User: The target is adenylyl-sulfate kinase from Verrucomicrobium: MTACSSCPPPSAHSSQPVYWFYGRSGAGKTTLLWEVAARLEERGRKVFCLDGDELRRGLCRDLGFTEEHRNENHRRAAEVAGLAAQQGLTVLVATMAPRAAYRDAVAAVLGQRLRWFYVNASLETCCRRDPKGLYQRPSGAGHPQDVPFEPPAGEHLHVTLNTEETSIASCVAIALEQIAREECSADGVEVSP
The starting minibinder is: QKDFDFSDEEFLKDFKEQFPDFSEGILKIFLKLYKILKKFSGSSKTAYDRAISFMREYKKKVS

A model of the two together, with the target as the first chain:
């Protein structure tokens, strides 16, 4: 029971995951991130969160909405997330990440730490919800459709959270179960000296 | 002796002096990291040292 199943505290050299929620504006990413974070904190976890609004207010305040700037936004978020994970924190991130290229840039930084949650809702539903009013903006002024959203299409490892068909509470439970599985299945991996 | 137990304002001032090219928004992210590390390390000095190391590593990655 004890030798290989114990869950030691994370360290700066641990393989602490970064959990990244992505999907269309209005799909529910921010709500899911904060609800999952709250539940992890209730369970005594050290949680570090980044979301797209926070990035635009600070870390990425100098970046606009060109392809190059959106890619750099994601790269910077990944760098901060990776460094926080190296400190032993459970890291949660939420961004739209609409292009496969942006998701690839994130993966290039985070490597095996990265765990995706695809927050899925149809464009119609996201436009109807529009909790931030972003779909009311003119084209080219930060409208969510200024860059086409490319759904996951390949063998990219992710868990899909269907907020259109499943309650927020159920999606939170799914995410928490997956996080628990990731923690437990990693217990058998030997740590190098 | 310096105990490294910074208020939010003291942290931001100290780090702005060391990293003048970083915006207040970036520094607030590192303040968040410092506060989490302080809570779980039990040592303000350890949290401060880790936050400095984090900032230096980040600067290399975005330069």
């Amino acid at each position: 029971m004890t030798a290989c199943s114990s869950c030691p505290p994370p360290s700066a050299h641990s393989s602490q995951p970064v959990y990244w929620f992505y999907g269309r504006s209005g799909a529910g990413k921010t709500t899911l991130l904060w609800e999952v974070a709250a539940r992890l904190e209730e369970r005594g976890r050290k949680v570090f969160c980044l979301d797209g609004d926070e990035l635009r207010r600070g870390l990425c305040r100098d970046l606009g909405f060109t392809e190059e700037h959106r890619n750099e936004n994601h790269r910077r978020a990944a760098e901060v997330a990776g460094l926080a994970a190296q400190q032993g924190l459970t890291v949660l991130v939420a961004t739209m990440a609409p292009r496969a290229a942006y998701r690839d840039a994130v993966a290039a930084v985070l490597g095996q730490r990265l765990r995706w949650f695809y927050v899925n809702a149809s464009l119609e539903t996201c436009c109807r919800r529009d909790p931030k009013g972003l779909y009311q903006r003119p084209s080219g002024a930060g409208h969510p459709q200024d860059v086409p959203f490319e759904p996951p299409a390949g063998e990219h490892l992710h868990v899909t959270l269907n907020t259109e068909e499943t309650s927020i509470a159920s999606c939170v439970a799914i995410a928490l179960e997956q996080i628990a599985r990731e923690e437990c299945s990693a217990d058998g991996v030997e740590v190098s000296p | 002796q310096k105990d490294f137990d910074f208020s939010d304002e003291e942290f931001l001032k100290d780090f702005k002096e060391q990293f003048p090219d970083f915006s207040e928004g970036i520094l607030k992210i590192f303040l968040k990291l410092y506060k989490i590390l302080k809570k779980f390390s039990g040592s303000s000095k350890t949290a401060y040292d880790r936050a400095i190391s984090f900032m230096r590593e980040y600067k290399k990655k975005v330069s």

Advisor: All structures and outcomes here come from computation, with no affinity measured.

User: What happens to binding with the binder substitution K61R?

Advisor: It likely stays put, so the starting design remains the incumbent. In helix 3, arginine repeats lysine's salt bridge to target E79, contact with L83 and backbone hydrogen bond to R75. Either long cation seems to serve.

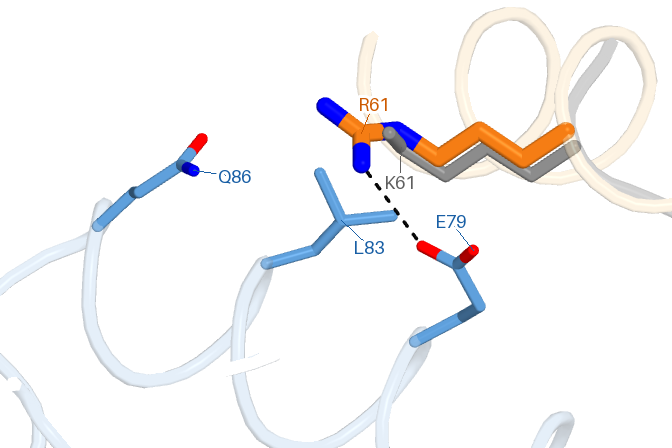
K61R beside target E79, L83 and Q86, with the old side chain gray, the new one orange and target residues blue. Each close-up shows one of several predicted models, with close polar atoms joined by dashes; the description keeps to bonds found in a majority of the models.

User: Does S23D gain or lose affinity against the incumbent?

Advisor: It gains predicted affinity and becomes the incumbent. This loop serine only grazes target G58, whereas aspartate forms a salt bridge with target R61, a plausible source of the gain.

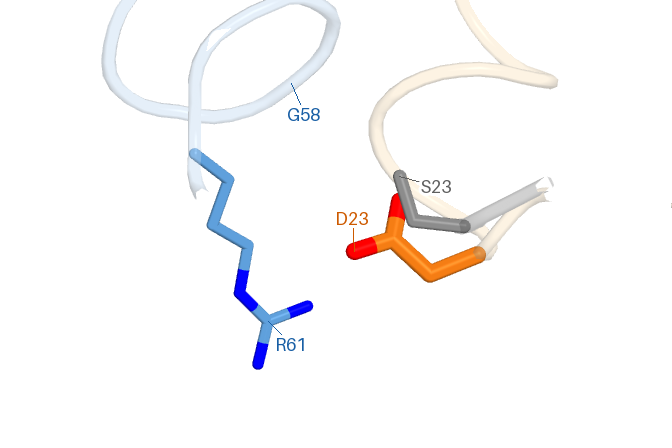
S23D with target G58 and R61.

User: Would R50Q count as affinity-maturing?

Advisor: No, it erodes predicted affinity and is dropped. The helix 3 arginine hydrogen-bonds to both the backbone and side chain of target Q87. Glutamine keeps only the side-chain bond, perhaps for lack of reach, and binder F54 loses touch with target V80.

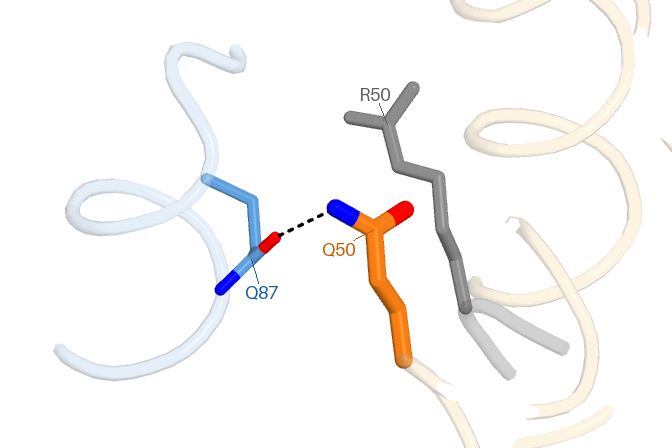
R50Q with target Q87.

User: What happens with F54V, Y58F and V62I together?

Advisor: Binding likely rises sharply, making this candidate the incumbent. All lie in helix 3. V54 keeps target L83 and trades V80 for Q87. F58, lacking tyrosine's hydroxyl, keeps target L59 and V80, leaves L83 and adds R76 and E79. I62 rests against R76, which valine only brushes. The helix may seat better, but no single substitution can be credited.

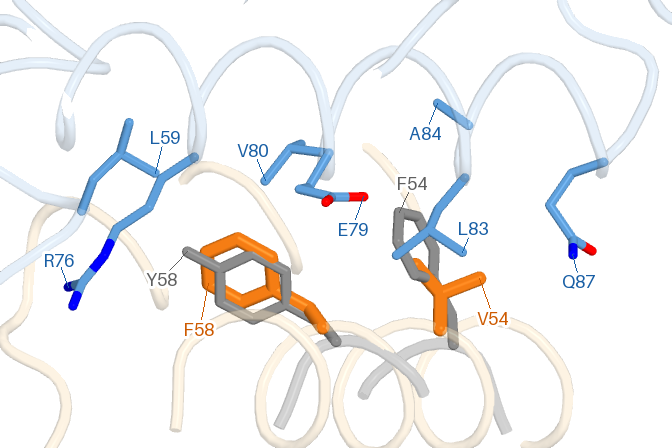
Y58F and F54V with target L59, R76, E79, V80, L83 and Q87.

User: Does combining E57D and F58M gain or lose affinity?

Advisor: It loses a great deal of predicted affinity and is discarded. Binder D57 still meets target L83, and M58 keeps all of phenylalanine's partners while adding L83, so the contacts don't explain the loss. Flexible methionine may fill the site less well than a ring, though the shorter acid could also matter.

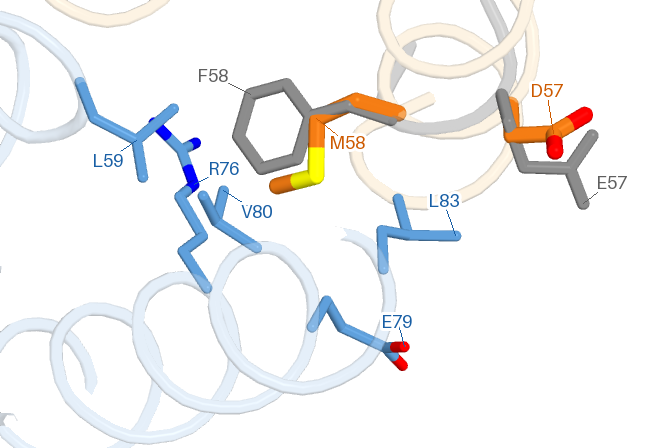
F58M and E57D with target L59, R76, E79, V80 and L83.

User: Would I26K mature affinity?

Advisor: No, predicted affinity stays flat, and the incumbent stands. This helix 2 isoleucine lies against target L59, while lysine gives up that contact and approaches the like-charged R76. Both changes look unfavorable, so the position appears forgiving.

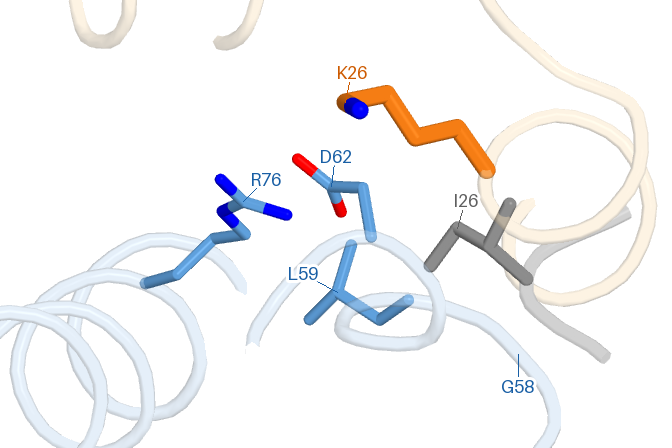
I26K with target G58, L59, D62 and R76.

User: What do I29E and R50P do to binding?

Advisor: It likely falls steeply, and neither is kept. No reliable bound arrangement emerges. In the incumbent, I29 in helix 2 sits loosely by target F48, L50, L55 and V80, and R50 touches Q87. A charge facing that greasy patch or a proline disrupting helix 3 could each be responsible.

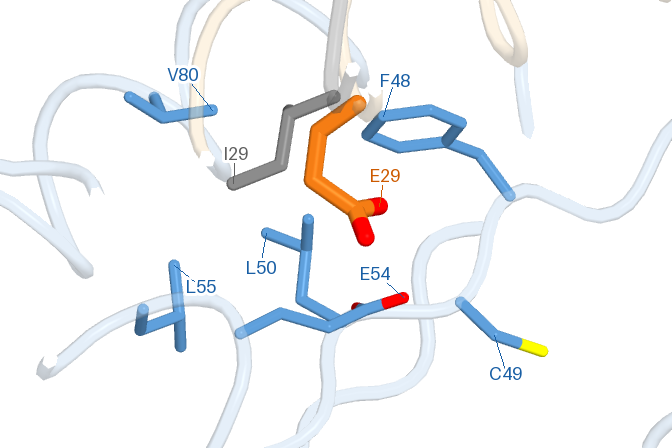
I29E, laid onto the earlier design's pose, with target F48, L50, E54, L55 and V80.

User: Is affinity gained or lost with I29M, V54L and F58H?

Advisor: Much is predicted to be lost, so the incumbent stays. The candidate's placement is too uncertain to assign new contacts. Binder residues 29 and 54 change shape, and polar histidine replaces the ring against target L59 and V80. Losing that hydrophobic ring may hurt, but its effect isn't isolated.

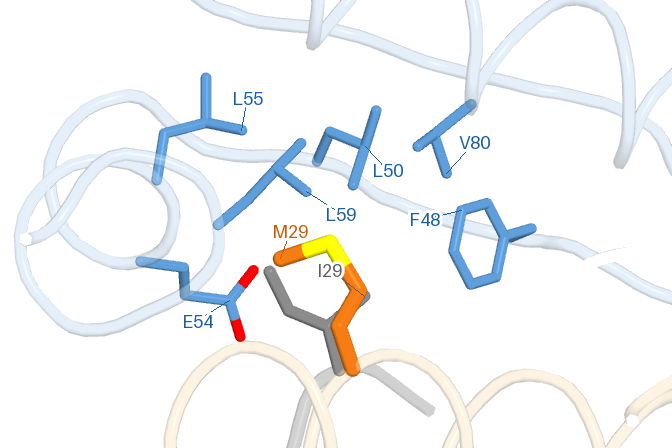
I29M with target F48, L50, E54, L55, L59 and V80.

User: Are D23S, I36S and R50Q together affinity-maturing?

Advisor: No, they badly erode predicted affinity and are rejected, with no dependable docking to inspect. They reverse the helpful loop substitution, repeat the unfavorable R50Q and shrink the helix 2 isoleucine that covers target F48 and L89. The costs may add up.

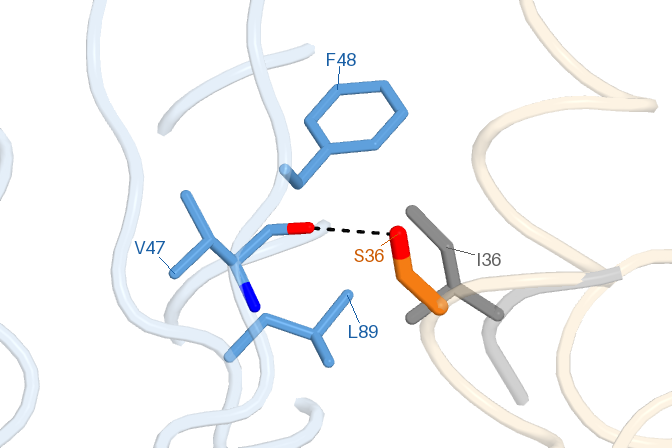
I36S with target V47, F48 and L89.

User: How does binding respond to I36T with F40Y?

Advisor: It likely goes up, and this candidate becomes the incumbent. In helix 2, threonine preserves isoleucine's contacts with target F48 and L89. Tyrosine keeps phenylalanine's contact with target K46, adds L89, and hydrogen-bonds to E41 and the V47 backbone. Binder K39 also gains a salt bridge to E41. The hydroxyl of Y40 is an attractive explanation, though the substitutions arrive together.

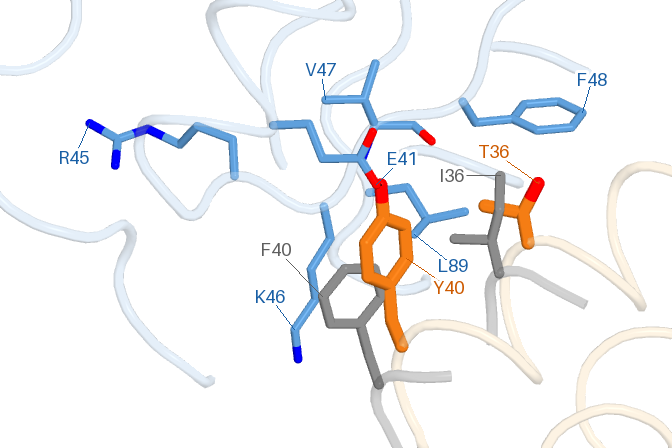
F40Y and I36T with target E41, K46, V47, F48 and L89.

User: Does Y40R with K61R gain or lose affinity?

Advisor: It loses predicted affinity and is set aside. Binder R40 still touches target K46 and L89 but hydrogen-bonds to the G88 backbone in place of E41 and V47, and the salt bridge from binder K39 disappears. Binder R61 mirrors lysine's contacts, as it does alone, so suspicion falls on losing tyrosine.

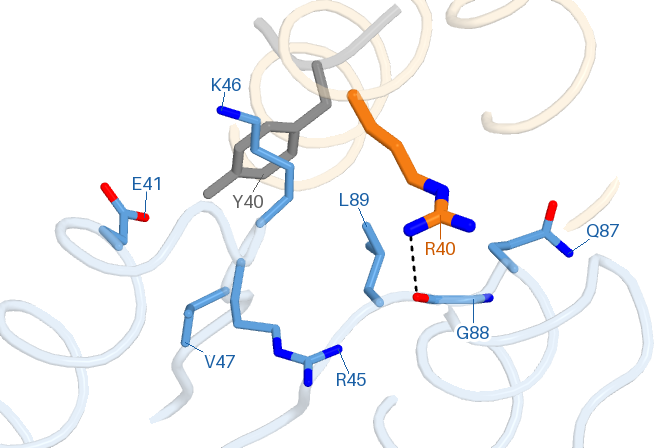
Y40R with target E41, K46, V47, G88 and L89.

User: Would E24N plus K32E mature affinity?

Advisor: No, predicted affinity holds level, and the incumbent remains. Binder residue 24, in helix 2, has no lasting target contact either way. E32 loses lysine's salt bridge to target E54 and hydrogen bond to the C49 backbone, and only skims F48. Those polar links seem dispensable, perhaps because water competes for them.

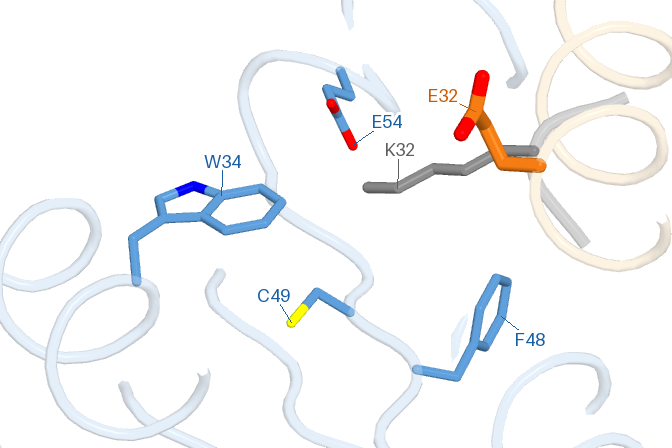
K32E with target W34, F48, C49 and E54.

User: What happens to binding with I26N and V54A?

Advisor: It likely changes little, and neither is adopted. Binder N26 still lies against target L59. A54 loses Q87 and scarcely reaches L83, while binder L33 picks up target A84. A small side chain at 54 appears acceptable.

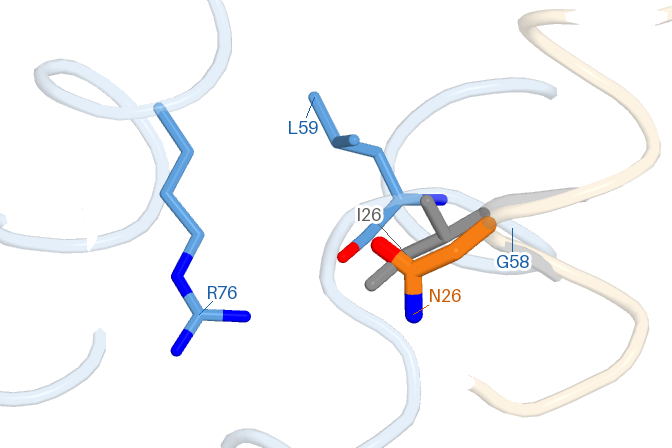
I26N with target G58, L59 and R76.

User: Does K61R alone gain or lose affinity against the present incumbent?

Advisor: Neither; predicted affinity is conserved, and lysine stays. Arginine again keeps the links to target R75, E79 and L83, suggesting that its broader charged group adds nothing here.

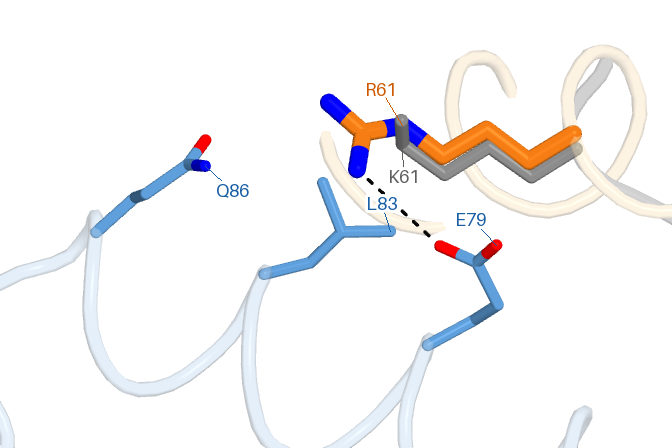
K61R with target E79, L83 and Q86.

User: Is I52M affinity-maturing?

Advisor: No, predicted affinity stays flat, so it isn't retained. Neither side chain at this helix 3 position steadily engages the target, which probably explains the indifference.

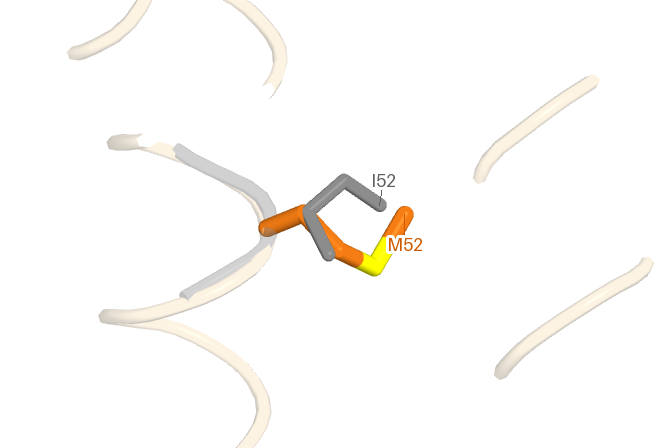
I52M, with no target residue near enough to draw.

User: What does K32E with L33F do to binding?

Advisor: It likely stays put, leaving the incumbent in place. Binder E32 again sheds lysine's polar links. In helix 2, F33 extends leucine's contact with target F48 to A84, Q87 and L89, while binder R50 loses Q87. The wider coverage brings no net predicted benefit.

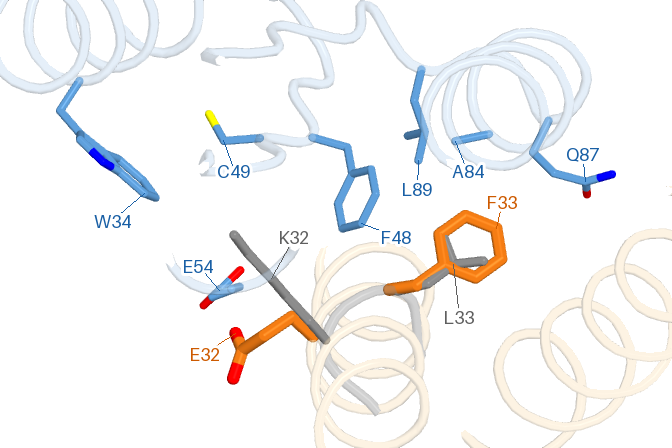
L33F and K32E with target F48, C49, E54, A84, Q87 and L89.

User: Does V54Y gain or lose affinity?

Advisor: It loses heavily in the prediction and is dropped. Tyrosine keeps valine's contacts with target L83 and Q87 and even hydrogen-bonds to Q87, as does binder R50. The contacts don't explain the fall. Since valine and alanine are tolerated, the bulky polar ring may seat helix 3 poorly.

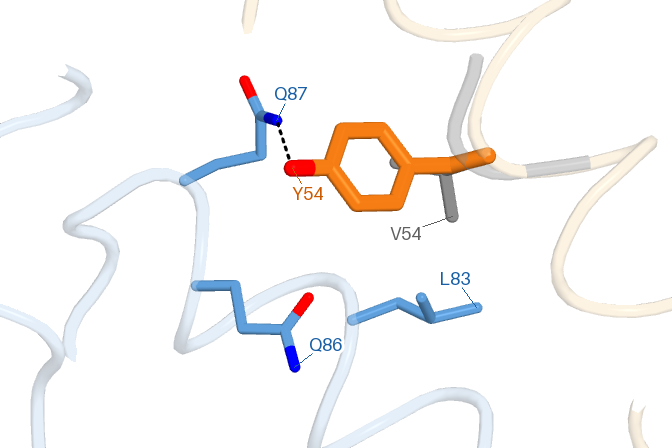
V54Y with target L83, Q86 and Q87.

User: Which design comes out best overall?

Advisor: The incumbent carrying S23D, I36T, F40Y, F54V, Y58F and V62I, which is predicted to bind far better than the start, with a confidently modelled interface.

Its sequence is: QKDFDFSDEEFLKDFKEQFPDFDEGILKIFLKLYKTLKKYSGSSKTAYDRAISVMREFKKKIS

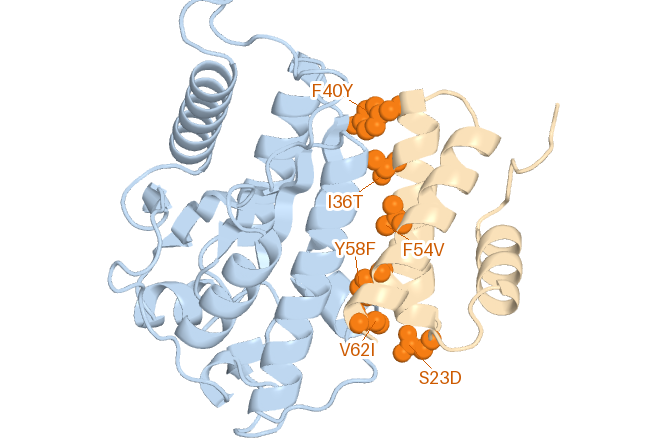
The final complex, with the target pale blue, the binder pale orange and side chains that differ from the start as orange spheres.

User: What does this target want from a binder?

Advisor: The predictions favor hydrophobic coverage by helices 2 and 3, edged with polar contacts. In helix 3, they favor a small residue at 54 by target L83, phenylalanine at 58 against target L59 and V80, and isoleucine at 62 against R76, although the gain belongs to these as a group. Arginine suits binder position 50 by target Q87, and either lysine or arginine suits 61 opposite E79.

In helix 2, they favor keeping nonpolar residues at 29 and 33, with threonine at 36 over target F48 and L89, and tyrosine at 40 reaching E41 and the V47 backbone. Aspartate is preferred at loop position 23, though its salt bridge is uncertain: in the final model it instead lies near the like-charged target D62. Binder positions 24, 26, 32 and 52 look tolerant.

The predictions argue against tyrosine at 54, glutamine at 50 and probably arginine at 40. Replacing F58 or I29, or introducing S36 or P50, also looks risky, though only on evidence from combined substitutions. Extra contacts alone do not ensure better predicted binding.